Interviewer: The target is a bacterial addiction module component: MSKDEYLIIYPIPSLVSTLISRERDKGSPLTEEEVIEIRDNCEAVAVPPDVARKIDEARGYLDIDPENCWEEWQRARKEPMDS

The starting binder is a nanobody: EVQLVESGGGVVQPGGSLRLSCAASGFTFSRYSMYWYRQAAGIERELIASITPYGTTKYVDSVKGRFTISRDNSENTMYLQMNSLRAEDTGLYYCAKANPLYQGPSADSEDAIDVWGQGTLVTVSS

Backbone model:
Amino acid sequence: MSKDEYLIIYPIPSLVSTLISRERDKGSPLTEEEVIEIRDNCEAVAVPPDVARKIDEARGYLDIDPENCWEEWQRARKEPMDS
Amino acid sequence: EVQLVESGGGVVQPGGSLRLSCAASGFTFSRYSMYWYRQAAGIERELIASITPYGTTKYVDSVKGRFTISRDNSENTMYLQMNSLRAEDTGLYYCAKANPLYQGPSADSEDAIDVWGQGTLVTVSS
């Protein structure tokens, strides 16, 4: 790939942690529409990819991809859930 | 269910080697940083090595050059190669998985850990 000079939208707090908290507060599984609305309204920063990598490494995990958030949320919710 | 199962501990003479394994299941292994902690008698558990999803490793100074952490994402397994073992390396060795709910400043805190293994005992003695 050529040199990467673009910025990515990086949720902070992570989208996955926001979704976990919202689902817990709701008390039932989030719908696809709810997940998309949460993604579209979450706090985020615009950062270069190398900054995003540094944040990932500091916190210890990869966030779900906002551009594929419903599919990735369905996979991720099984991993961190209390059940 | 999320599970971490350590193996490879045992009794070894000073200067010897052991290879620990941590078999992971119930989560997308490749997405998370993984950690080795150890605990000697009468001492709190300490982080000794970490490996990120990108493969970046870190070590506590007392094991640098002697221990090597690695991961095999296709087998959902993390390893710790321990060489030049010393009596002070004796202890219970735990693997640990990063917590996606952790919001603190650094992944080096035990608060950053979601799931712990049961531990595998390493004894270094003559």

Where do they meet?

Designer: Mainly at the target's Gly60–Leu62 loop and the preceding helix, which carries Asp56 and Glu57. The binder's CDR1 follows that loop and reaches target Glu72 and Glu79, CDR2 meets the helix, and CDR3 touches target Tyr61, Ser17 and Ile20. Numbering is sequential along each chain. All structures and binding effects here are computed, not measured. Each mutant builds on the template, the best design so far.

Interviewer: Would R31S with T52N make a stronger or weaker candidate?

Designer: Much weaker, by prediction. Binder Arg31 in CDR1 forms a salt bridge with target Glu72, and Thr52 in CDR2 hydrogen-bonds to target Glu57. The mutant has no reliable placement, and either mutation could be responsible.

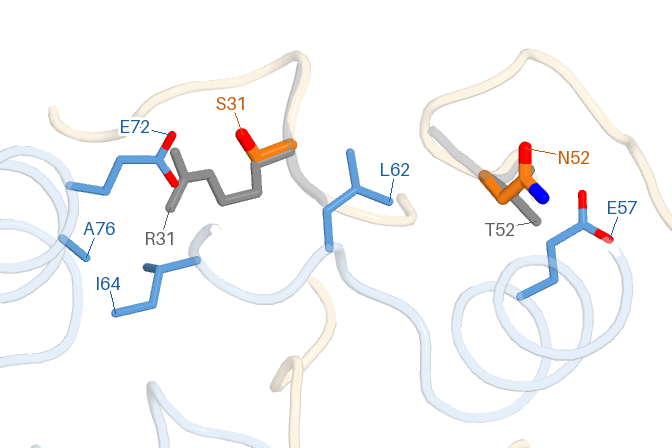
R31S and T52N overlaid on the template's pose near target Glu57 and Glu72, with old side chains gray, new ones orange and target residues blue. Each close-up shows one of several predicted models, with close polar atoms joined by dashes; only those that persist from model to model count as bonds in the text.

Interviewer: Does R31Y improve on the template?

Designer: Yes, predicted binding improves, and the mutation is kept. Tyrosine preserves the backbone hydrogen bond with target Leu62, trades the Glu72 salt bridge for a hydrogen bond, and adds packing against Asp63. Its ring may cover this loop better.

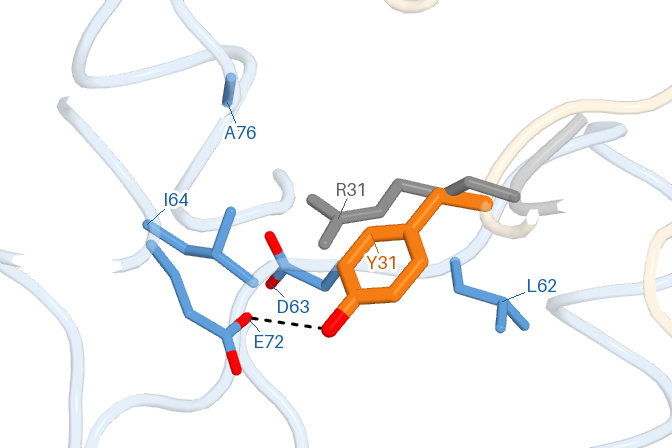
R31Y beside target Leu62, Asp63 and Glu72.

Interviewer: Say we introduce P53L and P100M. Gain, loss or no real change?

Designer: A large predicted loss. Binder Pro53 rests on target Leu62, and Pro100 in CDR3 on target Tyr61. The mutant cannot be placed confidently, perhaps because proline's rigidity shapes one or both loops.

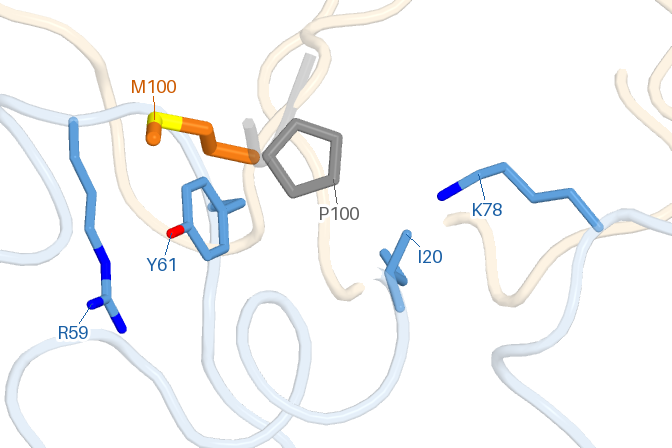
P100M overlaid on the template's pose near target Ile20 and Tyr61.

Interviewer: Is F27D stronger or weaker?

Designer: Far weaker, as modelled. Phe27 in CDR1 only grazes target Arg75. Aspartate sits closer, but binder Tyr31 loses its hydrogen bond to target Glu72. The phenyl ring may support CDR1's shape.

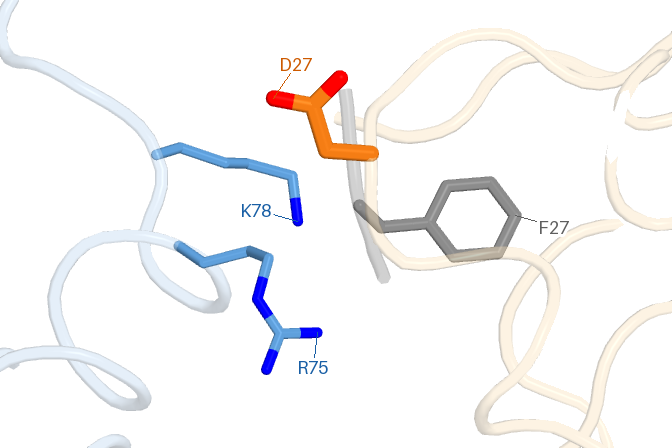
F27D near target Arg75 and Lys78.

Interviewer: Does binding improve with Y32S and K97Q?

Designer: No, it is predicted to decline sharply, leaving no dependable pose. Serine removes the CDR1 ring lying against target Tyr61. Binder Lys97 has no steady target contact here, but its mutation could still contribute.

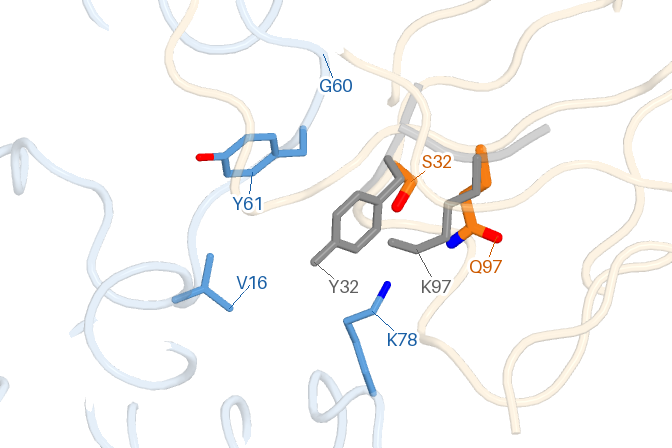
Y32S and K97Q near target Gly60 and Tyr61.

Interviewer: Gain, loss or no change for I113V?

Designer: No real change is predicted, so the template stays. Neither side chain at this CDR3 position steadily touches the target.

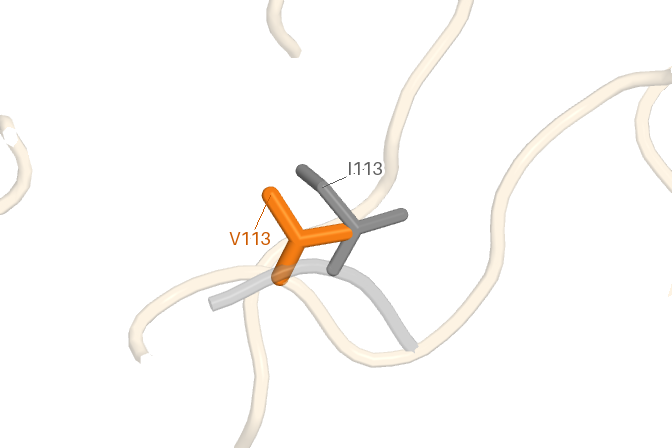
I113V, with no target residue close enough to draw.

Interviewer: Would N99S with Y102V be stronger or weaker?

Designer: Stronger, by prediction, and both CDR3 mutations carry forward. Position 99 still just brushes target Tyr61. Binder Tyr102 has no steady contact, whereas valine packs against target Arg59 and hydrogen-bonds to Tyr61 through its backbone. Binder Pro100 also gains target Ile20, and binder Gln103 reaches target Pro13 and Ser14. The smaller pair may let the loop settle closer.

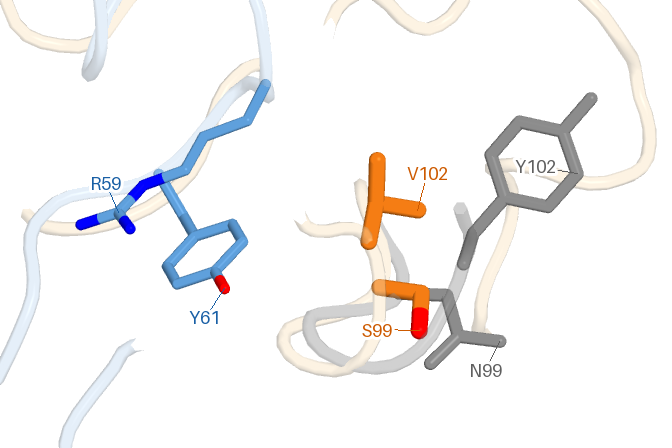
N99S and Y102V beside target Arg59 and Tyr61.

Interviewer: Do T56R and V102D improve on that template?

Designer: No, computed binding falls steeply and the pose shifts. In CDR2, arginine replaces a hydrogen bond to target Glu57 with a salt bridge. In CDR3, aspartate gives up valine's hold on target Arg59 and Tyr61, and neighbouring packing is lost. Complementary charge apparently does not compensate.

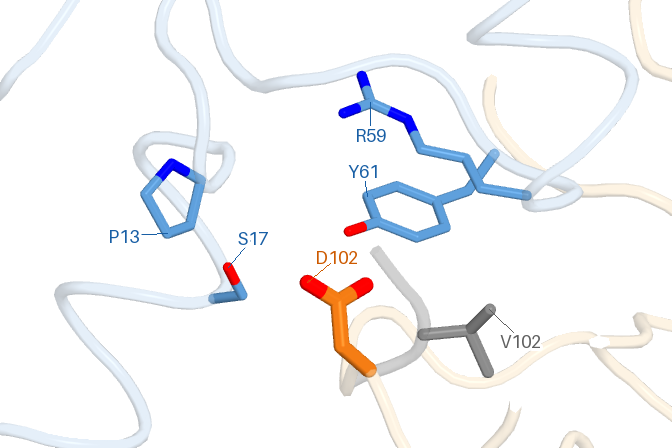
V102D near target Pro13, Ser17, Arg59 and Tyr61.

Interviewer: Suppose we pair Y32S with S106M. Gain or loss?

Designer: A large predicted loss, with no trustworthy placement. Ser106 in CDR3 only skims target Ala58. Losing binder Tyr32's ring is again a suspect, though no mutant isolates it.

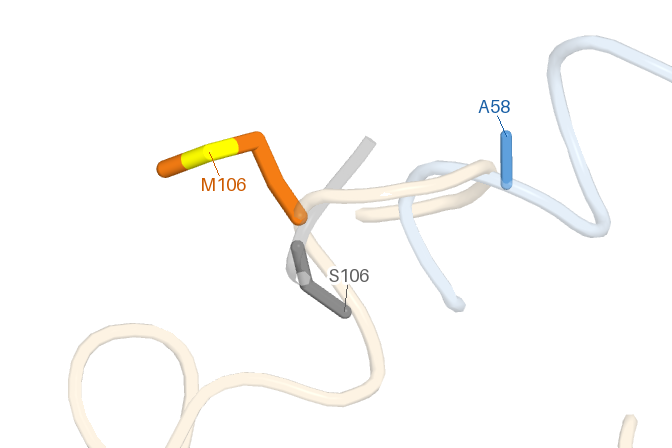
S106M overlaid on the template's pose beside target Ala58.

Interviewer: Is Q103Y a stronger or weaker candidate?

Designer: Much weaker in the prediction, and its pose is uncertain. Binder Gln103 lies against target Pro13 and hydrogen-bonds to Ser17 and the Ser14 backbone. A bulky ring probably cannot replace that flexible amide.

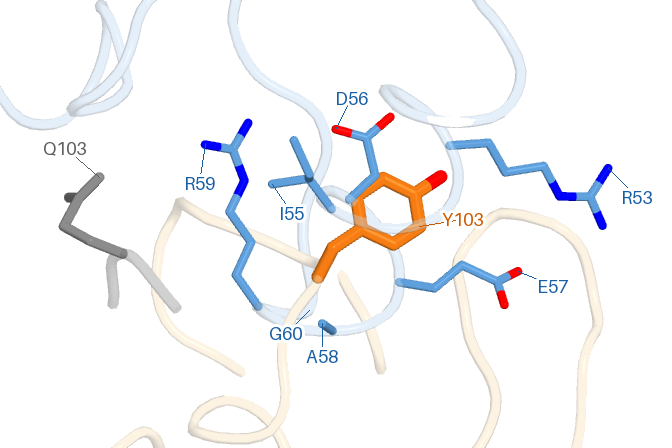
Q103Y overlaid on the template's pose, with target Asp56, Glu57 and Arg59.

Interviewer: Does Y35T with P100I improve binding?

Designer: No, predicted binding drops greatly, and no convincing pose emerges. Binder Tyr35 hardly reaches target Gly60, while binder Pro100 nestles against target Ile20 and Tyr61. The proline seems the likelier cause, but the pair cannot settle that.

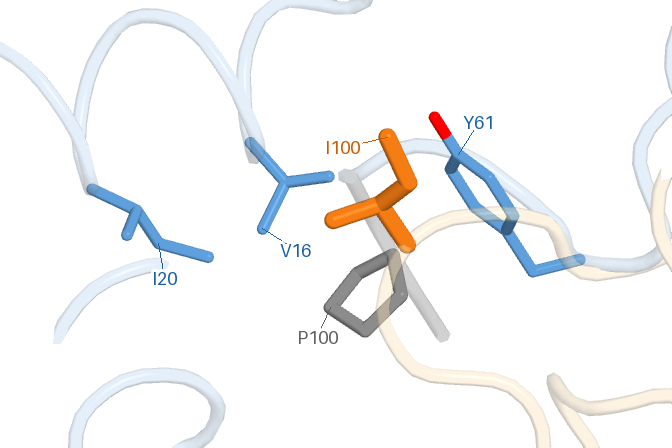
P100I overlaid on the template's pose near target Val16, Ile20 and Tyr61.

Interviewer: Say we combine A107P and I113V. Gain, loss or neither?

Designer: A predicted gain, and both join the template. Contacts do not explain it: neither CDR3 position steadily touches the target before or after, and binder Ala98 loses its packing on target Gly60. Since I113V alone looks neutral on an earlier template, proline may help by stiffening the loop.

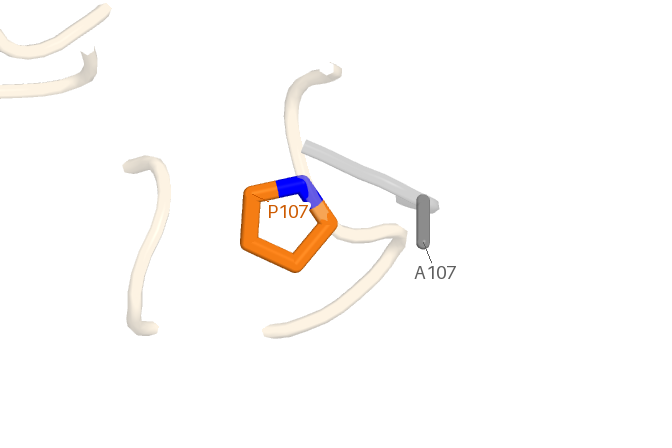
A107P, with no target residue close enough to draw.

Interviewer: Would P100T alone be stronger or weaker?

Designer: Far weaker, as computed, with no reliable pose. This isolates binder Pro100, whose ring meets target Ile20 and Tyr61 while its backbone hydrogen-bonds to the latter. Methionine, isoleucine and threonine all lack that ring, suggesting its shape matters.

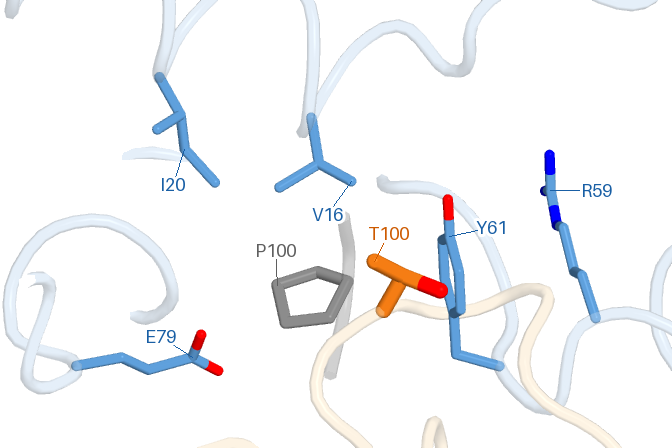
P100T overlaid on the template's pose near target Ile20 and Tyr61.

Interviewer: Is binding improved by Y31F with L101R?

Designer: No, a steep decline is predicted. Without its hydroxyl, binder residue 31 keeps target Leu62 but loses Glu72 and Asp63. In CDR3, arginine keeps leucine's contact with target Ile20, loses Ser17 and brings positive charge near Arg24. Either change could hurt.

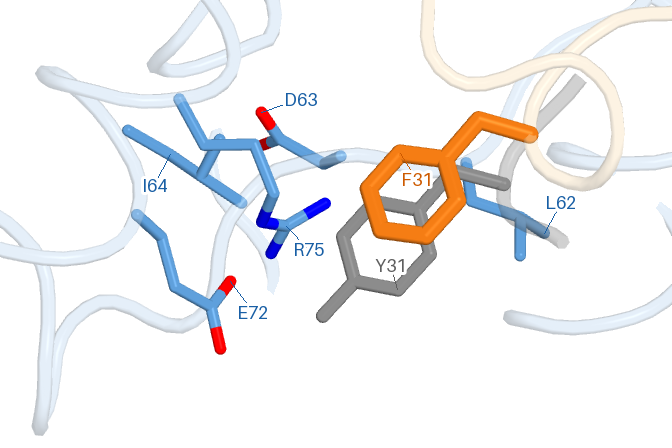
Y31F beside target Leu62, Asp63 and Glu72.

Interviewer: Gain or loss with S33T and T52Y?

Designer: A large modelled loss. Binder residue 33 keeps its hydrogen bonds to target Gly60. Residue 52 still touches target Glu57 but loses that hydrogen bond, and binder Tyr54 stops packing against target Asp56. Crowding in CDR2 is plausible, though neither mutation is isolated.

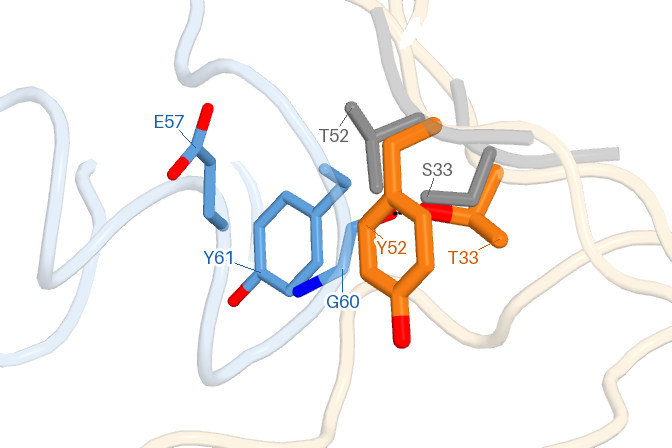
S33T and T52Y near target Glu57, Gly60 and Tyr61.

Interviewer: Would Y54R be stronger or weaker?

Designer: Weaker, by prediction. Tyr54 in CDR2 lies across target Arg53, Asp56, Glu57 and Leu62, hydrogen-bonding to Asp56. Arginine retains only Arg53 and Glu57, and the former may repel it.

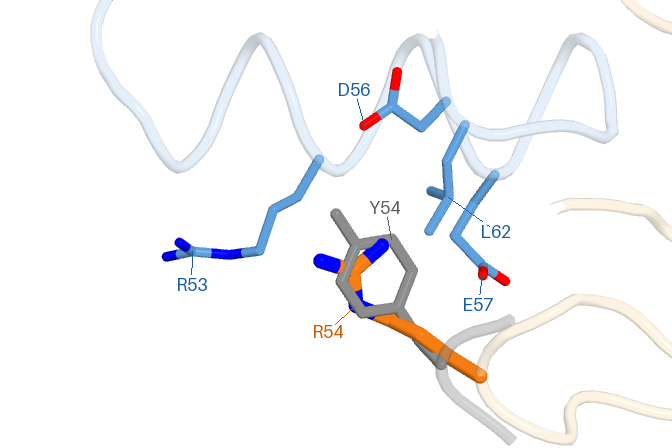
Y54R among target Arg53, Asp56, Glu57 and Leu62.

Interviewer: Does T28W improve on the template?

Designer: No, predicted binding declines. Thr28 in CDR1 grazes target Arg75, while tryptophan covers Glu72, Arg75 and Ala76. However, binder Tyr31 loses target Glu72, and binder Leu101 loses target Ile20. The new packing seems to displace more useful contacts.

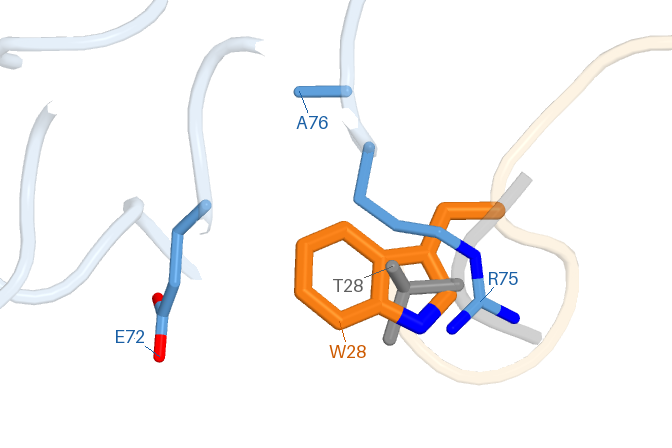
T28W beside target Glu72, Arg75 and Ala76.

Interviewer: Say we make G26N and F27I. Gain or loss?

Designer: A predicted loss. In CDR1, position 26 stays marginal, and isoleucine loosens phenylalanine's packing against target Glu79. Binder Thr28 gains hydrogen bonds to that glutamate and binder Pro100 reaches target Pro80, apparently without compensating.

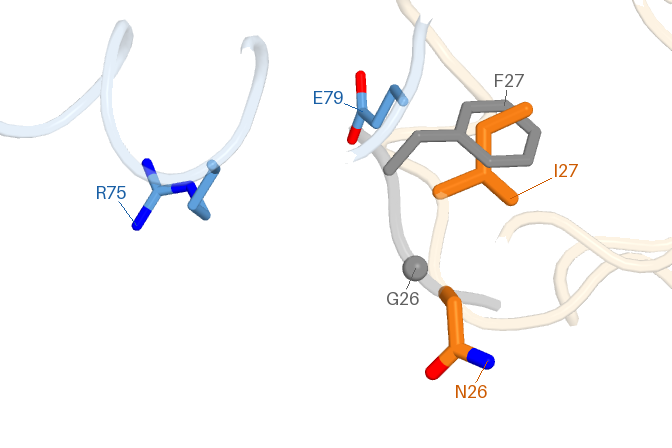
G26N and F27I near target Arg75 and Glu79.

Interviewer: Which design comes out best?

Designer: The one carrying R31Y, N99S, Y102V, A107P and I113V, predicted to bind far better than the start: EVQLVESGGGVVQPGGSLRLSCAASGFTFSYYSMYWYRQAAGIERELIASITPYGTTKYVDSVKGRFTISRDNSENTMYLQMNSLRAEDTGLYYCAKASPLVQGPSPDSEDAVDVWGQGTLVTVSS

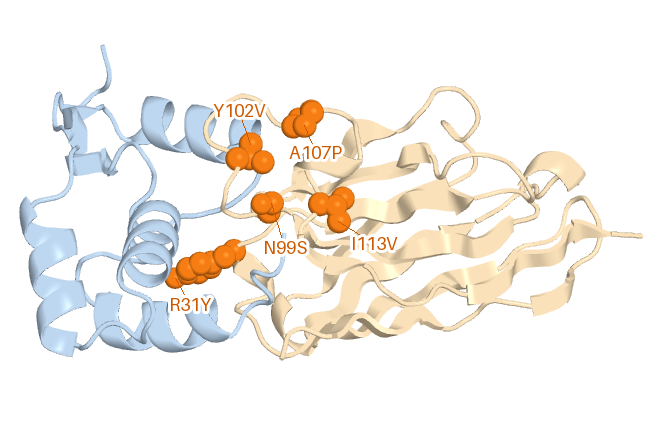
The final complex, with the target pale blue, the binder pale orange and side chains differing from the start as orange spheres.

Interviewer: What does this target want from a binder?

Designer: The predictions favor backbone hydrogen bonds to the target's Gly60–Leu62 loop, from binder positions 31, 33, 100 and 102, surrounded by side chains that both pack and hydrogen-bond. Binder Tyr31, Tyr32 and Tyr54 offer hydroxyls to target Glu72, Glu79 and Asp56 respectively, while the binder's small, polar Thr52 and Thr56 meet target Glu57.

In CDR3, they favor Pro100 and hydrophobic Leu101 against target Ile20, the compact Ser99 and Val102 pair, Gln103's amide, and probably proline at 107. They argue against replacing binder Pro100, removing CDR1's aromatic rings, adding bulk that displaces existing hydrogen bonds, or introducing charge merely because an opposite charge lies nearby.